The target is a bacterial CMP/dCMP-type deaminase domain-containing protein.

Target sequence: MSKIGEREPIESVLMKFALLLSTRSTCERLNVGCIITSNDFQRVYSYGYNGNAKGFENKCDSNETGKCGCIHAEANALIKCSIVDAQKVILITQSPCKMCAKMIVNSGASRVYYFSNYRLDEGLQILSRGNILTSKIDL

Starting minibinder sequence: NKVDEFFKKFDEKSDKRIINEGMKGLFRVVAELLIFRKEEGIKIKPFYQKIADELLNLLKEIAKDQPEFVKLIEEARN

This is the structural model for those sequences.
Amino acid sequence: MSKIGEREPIESVLMKFALLLSTRSTCERLNVGCIITSNDFQRVYSYGYNGNAKGFENKCDSNETGKCGCIHAEANALIKCSIVDAQKVILITQSPCKMCAKMIVNSGASRVYYFSNYRLDEGLQILSRGNILTSKIDL
Amino acid sequence: NKVDEFFKKFDEKSDKRIINEGMKGLFRVVAELLIFRKEEGIKIKPFYQKIADELLNLLKEIAKDQPEFVKLIEEARN
């Protein structure tokens, strides 16, 4: 067990980090943070937040719902994760959308922790069908 | 930058058993957020400020045997 979070569960500490990470997002619609770790939380493999493509303007492509164009936090974290097919834990400040949930299934994740629900529950259902354990963290 | 200076000063002497490389990266993100917002005069919503304070208190507890490190954490907070 890591010394950090010995009294508080380490996954709750990591979710607090993910929440702060999300504040770096320039998306006007939604701010999401994501952290990917080893199953025992001893290694942080990668982290990300939603945002436009690297080198693009730090804002949404459009103000219309669904046309923001920002890359989701999960996708950004997964792209940076050098551990492609090893088991991993993913902590996301908001439950994933349908597409990101499918990416998570293909990533070899064993567990997903989330803080708040996305308005559609399809992502959580996809994770369940992919035999990925999900847990909501209450802070 | 100030975050690099923060971790550079204590990298050789830090108790690395407590702060692994992955957690160092996450604490770096927190420090950058607080320093940048402070320098730009951008207020963080109270919910996130509370979380940042909680995480900085945790870091101080982990590093309590290193008074100079604790002082730098407090300077980053202010």
């Amino acid at each position: 067990m890591s010394k950090i979070g010995e009294r508080e569960p380490i996954e709750s500490v990591l979710m607090k980090f993910a929440l702060l990470l999300s504040t770096r997002s320039t998306c006007e619609r939604l701010n999401v943070g994501c952290i990917i770790t080893s199953n025992d939380f001893q290694r942080v493999y990668s982290y990300g937040y939603n945002g436009n493509a690297k080198g693009f303007e730090n804002k949404c492509d459009s103000n219309e719902t669904g046309k923001c164009g920002c890359i989701h936090a999960e996708a950004n974290a997964l792209i940076k994760c050098s551990i492609v097919d090893a088991q991993k834990v993913i902590l996301i400040t908001q439950s994933p959308c349908k597409m990101c949930a499918k990416m998570i299934v293909n990533s070899g994740a064993s567990r997903v922790y989330y803080f708040s629900n996305y308005r559609l529950d399809e992502g959580l259902q996809i994770l369940s069908r992919g035999n990925i354990l999900t847990s909501k963290i209450d802070l | 930058n100030k975050v690099d200076e923060f971790f550079k000063k204590f990298d050789e002497k830090s108790d690395k058993r407590i702060i692994n490389e992955g957690m160092k990266g996450l604490f770096r993100v927190v420090a950058e957020l607080l320093i940048f917002r402070k320098e730009e005069g951008i207020k963080i919503k109270p919910f996130y400020q509370k979380i940042a304070d909680e995480l900085l208190n945790l870091l101080k507890e982990i590093a309590k045997d290193q008074p100079e490190f604790v002082k730098l954490i407090e300077e980053a907070r202010n």

All structures and binding effects described here are computational predictions of the interface, not measurements.

The first variant is Leu26→Gln. In the starting design, the initial parent, Leu26 sits in the binder's second helix against the target's Phe17, Ile35, Val44 and Tyr47. This variant is predicted to bind less tightly than the parent. Gln26 keeps only the contact with Phe17, probably because a polar amide is a poor match for this hydrophobic patch.

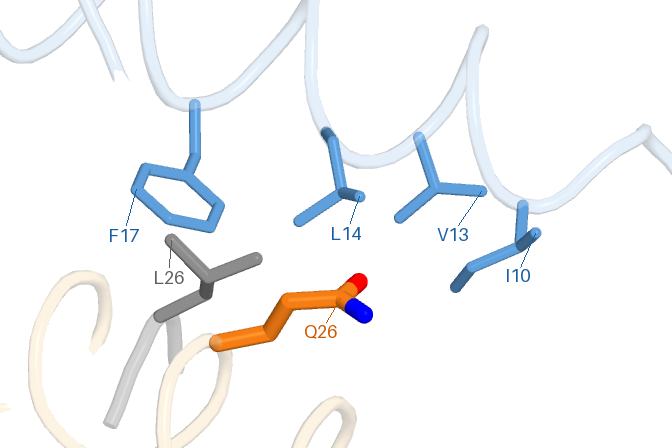
Leu26→Gln near target Ile10, Val13, Leu14 and Phe17, with the old binder laid onto the new pose, the old side chain in gray, the new one in orange and target residues in blue. Here and below, any dashes link polar atoms that lie close in one sampled model; some don't hold up in repeat predictions, and the text doesn't count them.

Phe10→Leu changes a residue in the binder's first helix that has no consistent contact with the target. The substitution counts as neutral for predicted binding, and the parent stays. Leu10 makes no lasting contact either, which may explain why the smaller side chain matters little.

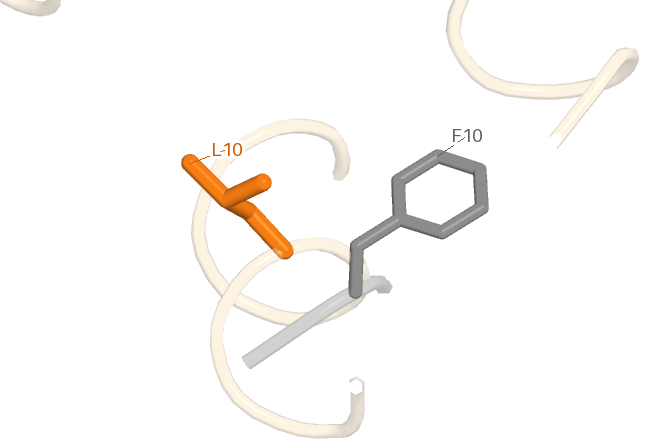
Phe10→Leu, with no target residue close enough to be drawn.

Phe10→Leu + Val29→Ile pairs that substitution with one in the second helix, where Val29 rests against the target's Tyr47. The variant's modelled binding parallels the parent's, and neither substitution is kept. Ile29 meets the same tyrosine and Leu10 remains uninvolved, so the extra methyl group at position 29 seems to add little here.

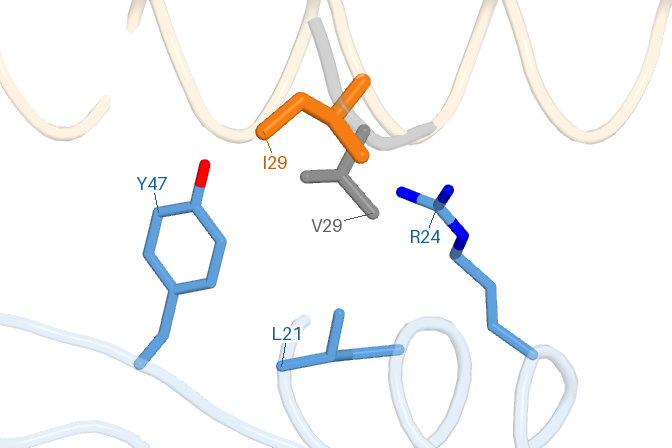
Val29→Ile beside target Leu21, Arg24 and Tyr47.

Leu58→Ile alters a third-helix residue that contacts the target's Ile4 and Val13. The predicted consequence is preserved binding, with no change of parent. Ile58 only grazes the target's Glu8 and Val13, suggesting that close packing at this position is not essential.

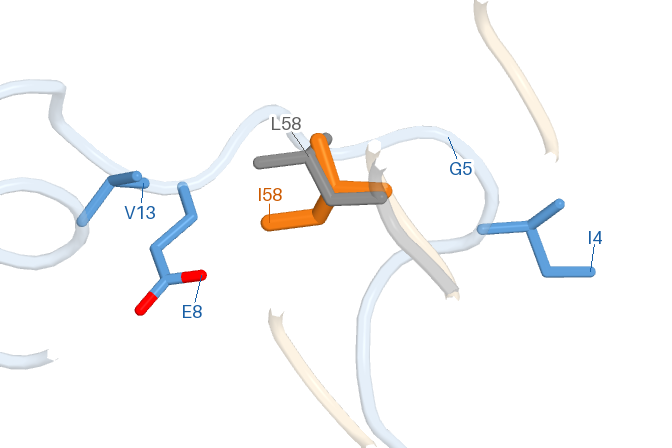
Leu58→Ile near target Ile4, Gly5, Glu8 and Val13.

Ala52→Phe enlarges a third-helix residue that lies against the target's Leu20. This variant is expected to bind less tightly than the parent and is dropped. Phe52 touches the same leucine and gains no other partner. The ring is probably too bulky for a space that a methyl group already serves.

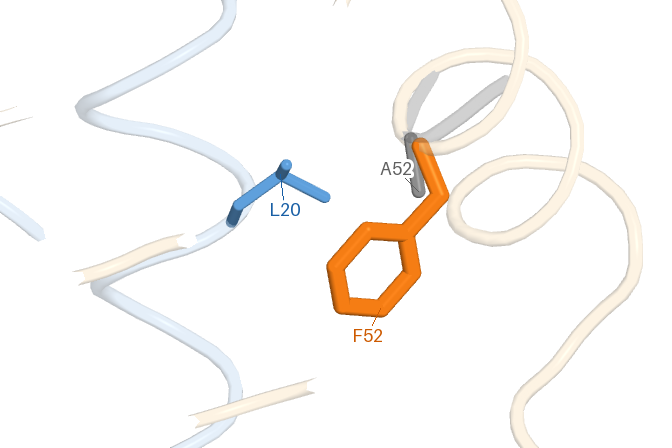
Ala52→Phe beside target Leu20.

Val29→Leu returns to the binder residue facing the target's Tyr47. In the predictions it is neutral for binding, so valine stays. Leu29 keeps the tyrosine contact, and the position appears to accept several medium-sized aliphatic side chains.

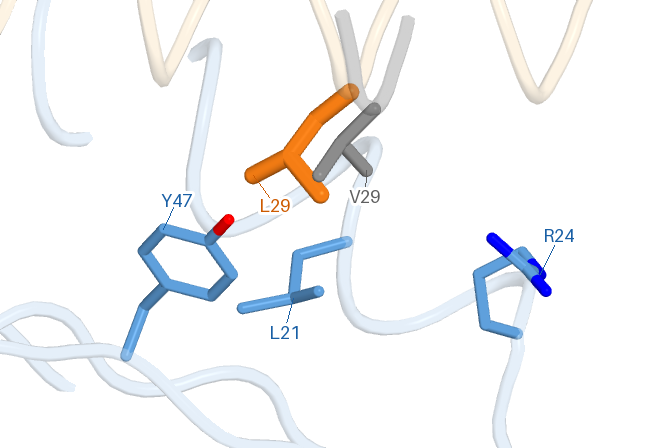
Val29→Leu beside target Leu21, Arg24 and Tyr47.

Leu33→Lys + Glu54→Arg replaces a second-helix leucine that touches the target's Leu20 and a third-helix glutamate that forms a salt bridge with the target's Lys16. The variant's predicted binding falls far below the parent's, and it is discarded. The complex cannot be modelled reliably, so there are no new contacts to read. A charge beside Leu20 and a positive group facing Lys16 could each be harmful, but their effects cannot be separated.

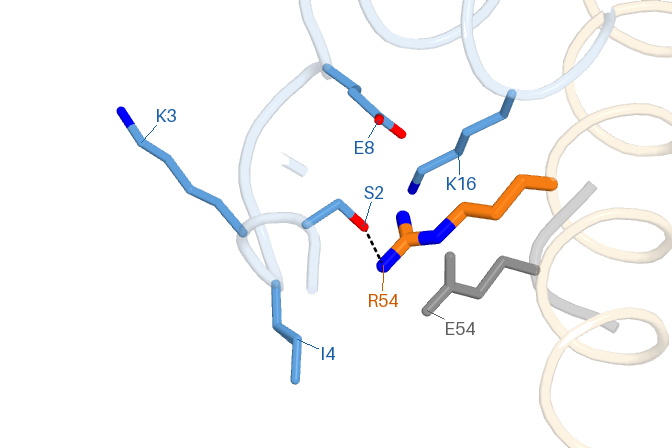
Glu54→Arg with target Ser2, Lys3, Ile4, Glu8 and Lys16.

Glu54→Asp shortens the binder's salt-bridge partner for target Lys16 by one carbon. The computed result is preserved binding, and the parent is unchanged. Asp54 holds the salt bridge and also lies against the lysine side chain, so in this setting the charge seems to matter more than the length.

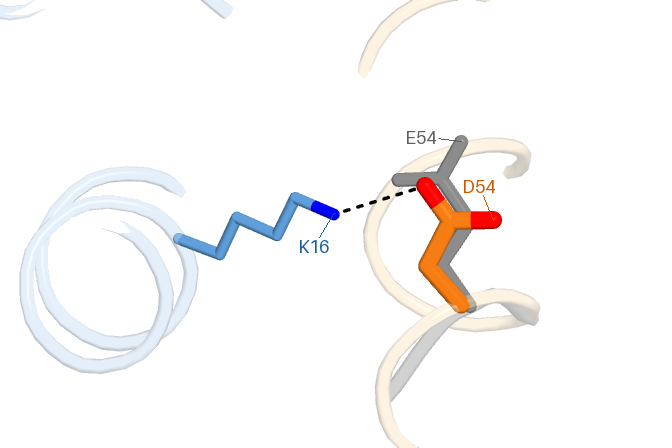
Glu54→Asp beside target Lys16.

Leu26→Asp + Leu58→Val changes the binder leucine facing the target's Phe17, Ile35, Val44 and Tyr47, along with the one facing Ile4 and Val13. This variant is predicted to bind far less tightly than the parent and is not kept. Its position on the target is uncertain. A carboxylate in the hydrophobic patch is the likelier cause, since glutamine at 26 is unfavorable and isoleucine at 58 is tolerated, but neither substitution is tested alone.

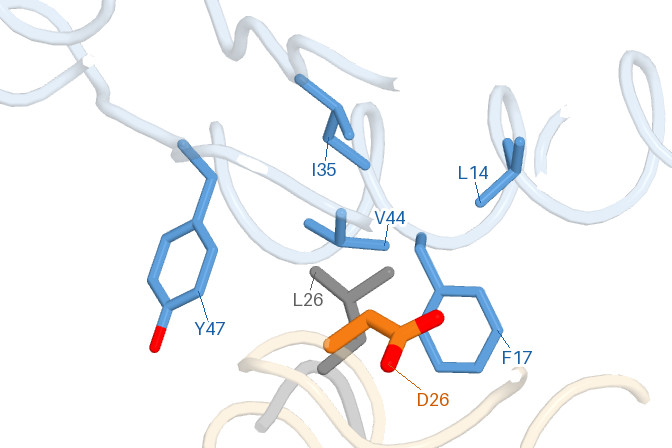
Leu26→Asp with target Leu14, Phe17, Ile35, Val44 and Tyr47, the variant laid onto the earlier design's pose.

Ala63→Tyr puts a large aromatic residue at a third-helix position that does not regularly touch the target. It is a winner for predicted binding and becomes the parent. Tyr63 makes no consistent target contact either, and the binder's Leu55 loses touch with the target's Leu20. The contacts do not explain the gain.

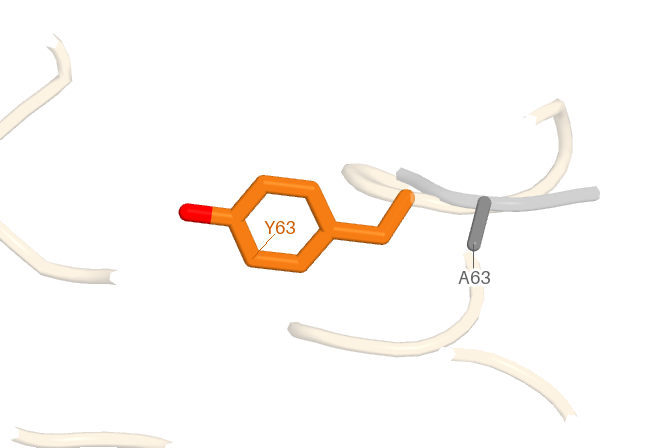
Ala63→Tyr, with no target residue close enough to be drawn.

Asp11→Asn + Ile51→Ala combines a first-helix position that has no stable target contact in this parent with a third-helix isoleucine nestled among the target's Lys16, Leu19 and Leu20. In modelled binding the variant underperforms the parent by a wide margin, and it is dropped. No trustworthy bound arrangement emerges. Trimming the isoleucine plausibly leaves a gap in the interface, although a contribution from Asn11 cannot be excluded.

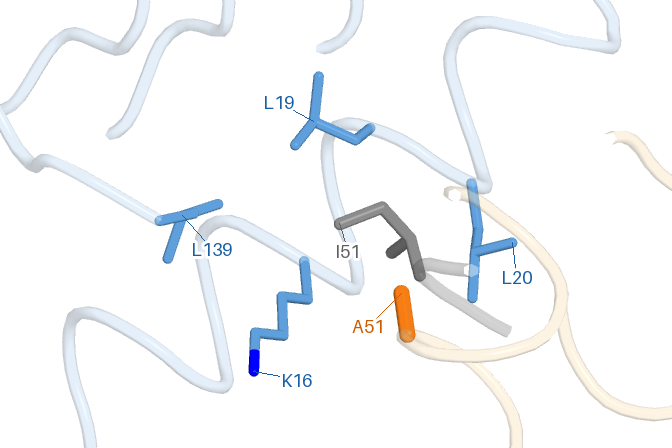
Ile51→Ala with target Lys16, Leu19, Leu20 and Leu139.

Ile18→Trp + Leu55→Tyr introduces two aromatic residues. In the parent, first-helix Ile18 has no persistent target partner, while third-helix Leu55 contacts the target's Lys16 and Phe17. The predicted consequence is greatly weakened binding, so the parent stands. The variant cannot be placed on the target with confidence. Tyr55 may crowd the target helix, or Trp18 may disturb the fit elsewhere.

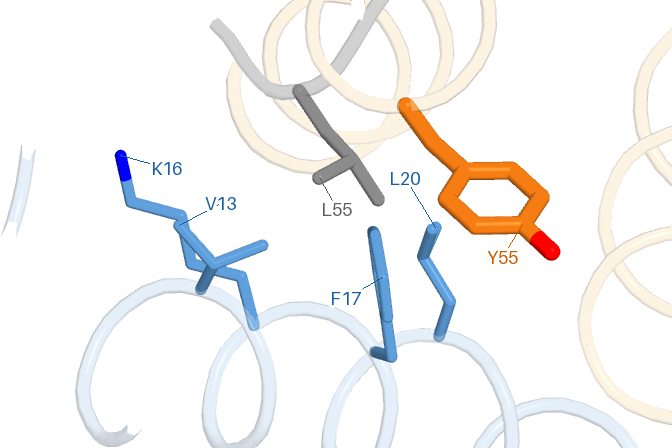
Leu55→Tyr with target Val13, Lys16, Phe17 and Leu20.

Leu26→Lys places a positive charge where the binder's leucine meets the target's Phe17, Ile35, Val44 and Tyr47. This variant is expected to bind much less tightly than the parent and is set aside. The binder shifts on the target, leaving Lys26 against Leu14 and Phe17. In the new arrangement, binder Val29 reaches target Phe17, and binder Glu32 forms a salt bridge with target Arg24 and a hydrogen bond to Tyr47. However, binder Met23 leaves Phe17, and binder Arg37 loses its hydrogen bond to the backbone of target Thr23. As with glutamine, the patch appears to resist burying a polar group.

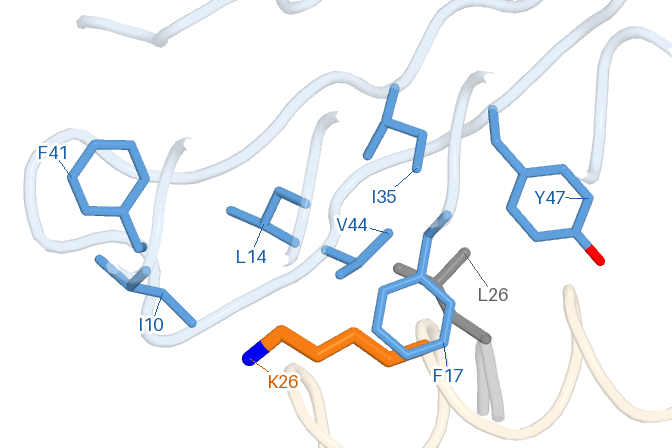
Leu26→Lys with target Ile10, Leu14, Phe17, Ile35, Phe41, Val44 and Tyr47.

Leu26→Ile + Val30→Phe changes the same leucine and the valine one helical turn away, which contacts the target's Phe17 and Leu20. The pair is a heavy loser for predicted binding and is not carried forward. Ile26 keeps the target's Phe17, Ile35 and Val44 but misses Tyr47, while Phe30 has the same partners as valine. Binder Leu33 and Leu55 gain contact with target Leu20, but binder Arg37 loses its hydrogen bond to the Thr23 backbone and binder Ile51 leaves target Leu19. Both new residues are hydrophobic, so shape is the probable problem, perhaps with the ring wedging the helices out of place. Neither substitution can be blamed individually.

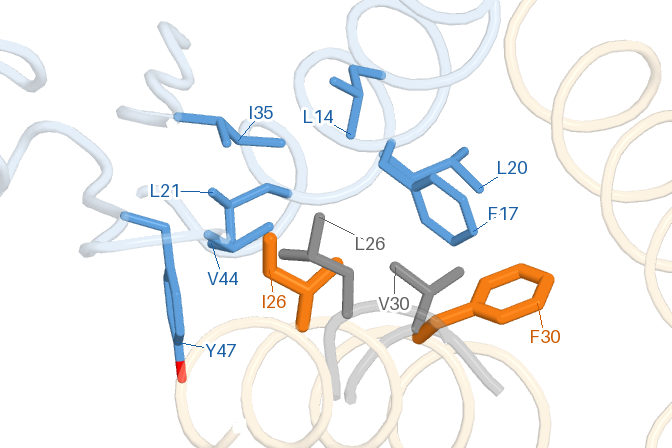
Leu26→Ile + Val30→Phe with target Leu14, Phe17, Leu20, Leu21, Ile35, Val44 and Tyr47.

Val29→Ile + Gln66→Glu starts from a parent in which Val29 only brushes the target's Leu21, Arg24 and Tyr47, and Gln66, in a binder loop, has no regular target contact. The variant outperforms the parent in predicted binding, and both substitutions are carried forward. Ile29 sits firmly against Tyr47, which binder Leu26 no longer touches, and Glu66 finds no consistent partner. Fuller packing at position 29 may help, but the same substitution gives no gain alongside Phe10→Leu in the earlier parent, so the credit belongs to the pair.

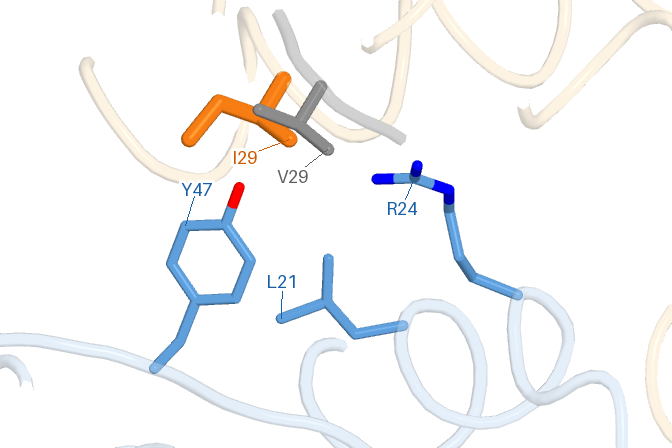
Val29→Ile beside target Leu21, Arg24 and Tyr47.

Arg37→Tyr replaces a second-helix residue that lies against the target's Thr23 and hydrogen-bonds to it, including to its backbone. The computed consequence is strengthened binding, and this variant becomes the parent. Tyr37 preserves all of these interactions, and binder Ser14 gains a contact with target Tyr47. A stiffer side chain may make the same bonds at a lower cost in flexibility, and it also removes a positive charge near the target's Arg24.

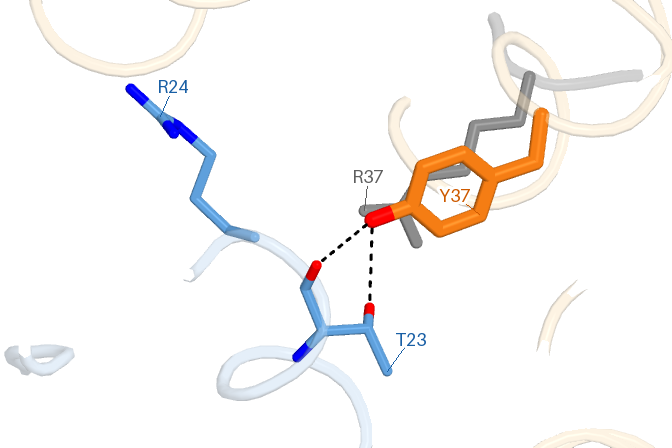
Arg37→Tyr beside target Thr23 and Arg24.

Glu61→Phe changes a third-helix residue that rests against the target's Arg7. This variant is predicted to bind about as tightly as the parent, which is retained. Phe61 also lies against Arg7, while binder Phe10 loses a contact that it makes with target Arg24 in this parent. Arginine can accommodate either an acidic or an aromatic neighbor, which may explain the even trade.

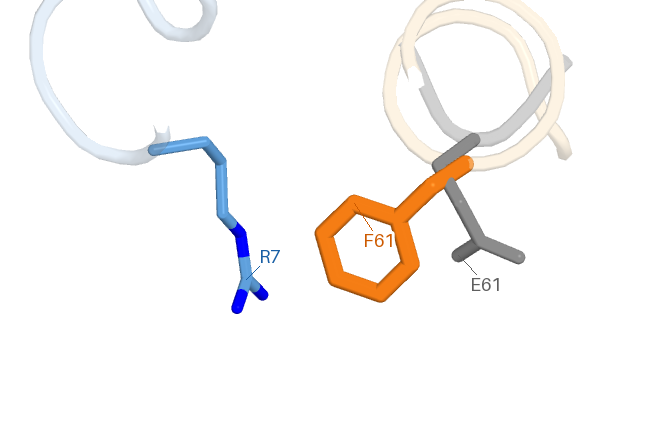
Glu61→Phe beside target Arg7.

Leu26→Phe + Glu54→Asp alters the binder leucine now touching the target's Phe17, Ile35 and Val44, and the glutamate paired with target Lys16. It counts as a loser for predicted binding and is not adopted. Phe26 adds the target's Leu21 and Tyr47 to its partners, binder Ile18 reaches target Tyr45, and binder Met23 reaches target Val44. Against this, Asp54 loses the salt bridge, binder Phe10 leaves target Arg24, and binder Ile29 leaves target Leu21. Aspartate alone is tolerated in the starting design, so the larger ring may move the binder beyond the short side chain's reach, though this variant does not isolate the cause.

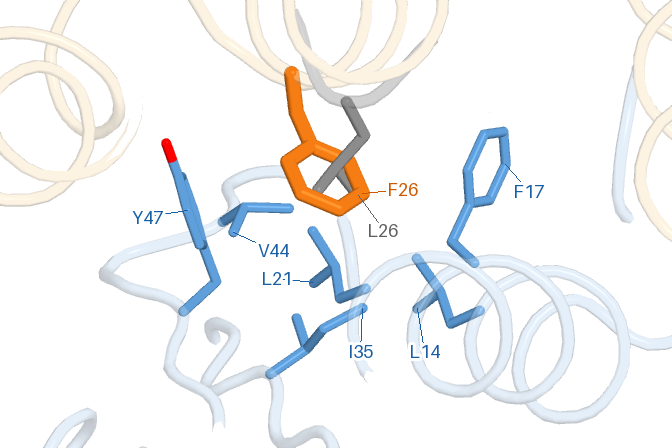
Leu26→Phe with target Leu14, Phe17, Leu21, Ile35, Val44 and Tyr47.

The best design overall carries Val29→Ile + Arg37→Tyr + Ala63→Tyr + Gln66→Glu. Its interface is modelled with confidence, and it is predicted to bind far better than the starting design.

Final sequence: NKVDEFFKKFDEKSDKRIINEGMKGLFRIVAELLIFYKEEGIKIKPFYQKIADELLNLLKEIYKDEPEFVKLIEEARN

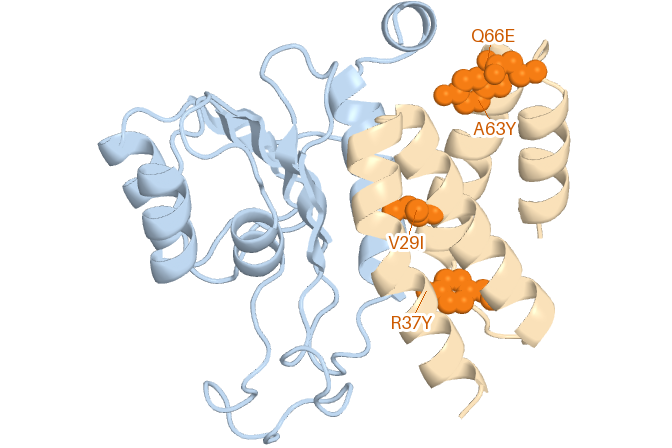
The whole final complex, with the target in pale blue, the binder in pale orange and the side chains that differ from the start as orange spheres.

The predictions favor a binder that covers the target's Phe17, Leu19, Leu20 and Leu21, and the neighboring Ile35, Val44 and Tyr47, with closely fitted hydrophobic side chains. Binder position 26 does best with leucine, as every variant that changes it fares worse. Around it, the best design has Met23, Phe27, Ile29 and Val30 on the second helix, and Ile51, a small Ala52 and Leu55 on the third. Binder Phe47 and Tyr48 extend the cover over target Leu19. Positions 29 and 58 tolerate similar aliphatic residues, and position 61 accepts glutamate or phenylalanine.

Around this core, the models favor a tyrosine at binder position 37 that hydrogen-bonds to target Thr23, and an acidic residue at 54 that can reach target Lys16. In the final model, binder Asp11 and Asp15 also form salt bridges with target Arg24 and Lys80, respectively. Tyr63 and Glu66 accompany predicted gains without consistently touching the target.

The predictions argue against polar or charged residues at binder position 26 and a bulky ring at 52. With less certainty, because the evidence comes from paired substitutions, they also disfavor aromatic residues at 26, 30 or 55, shrinking Ile51, and positive charges at 33 or 54.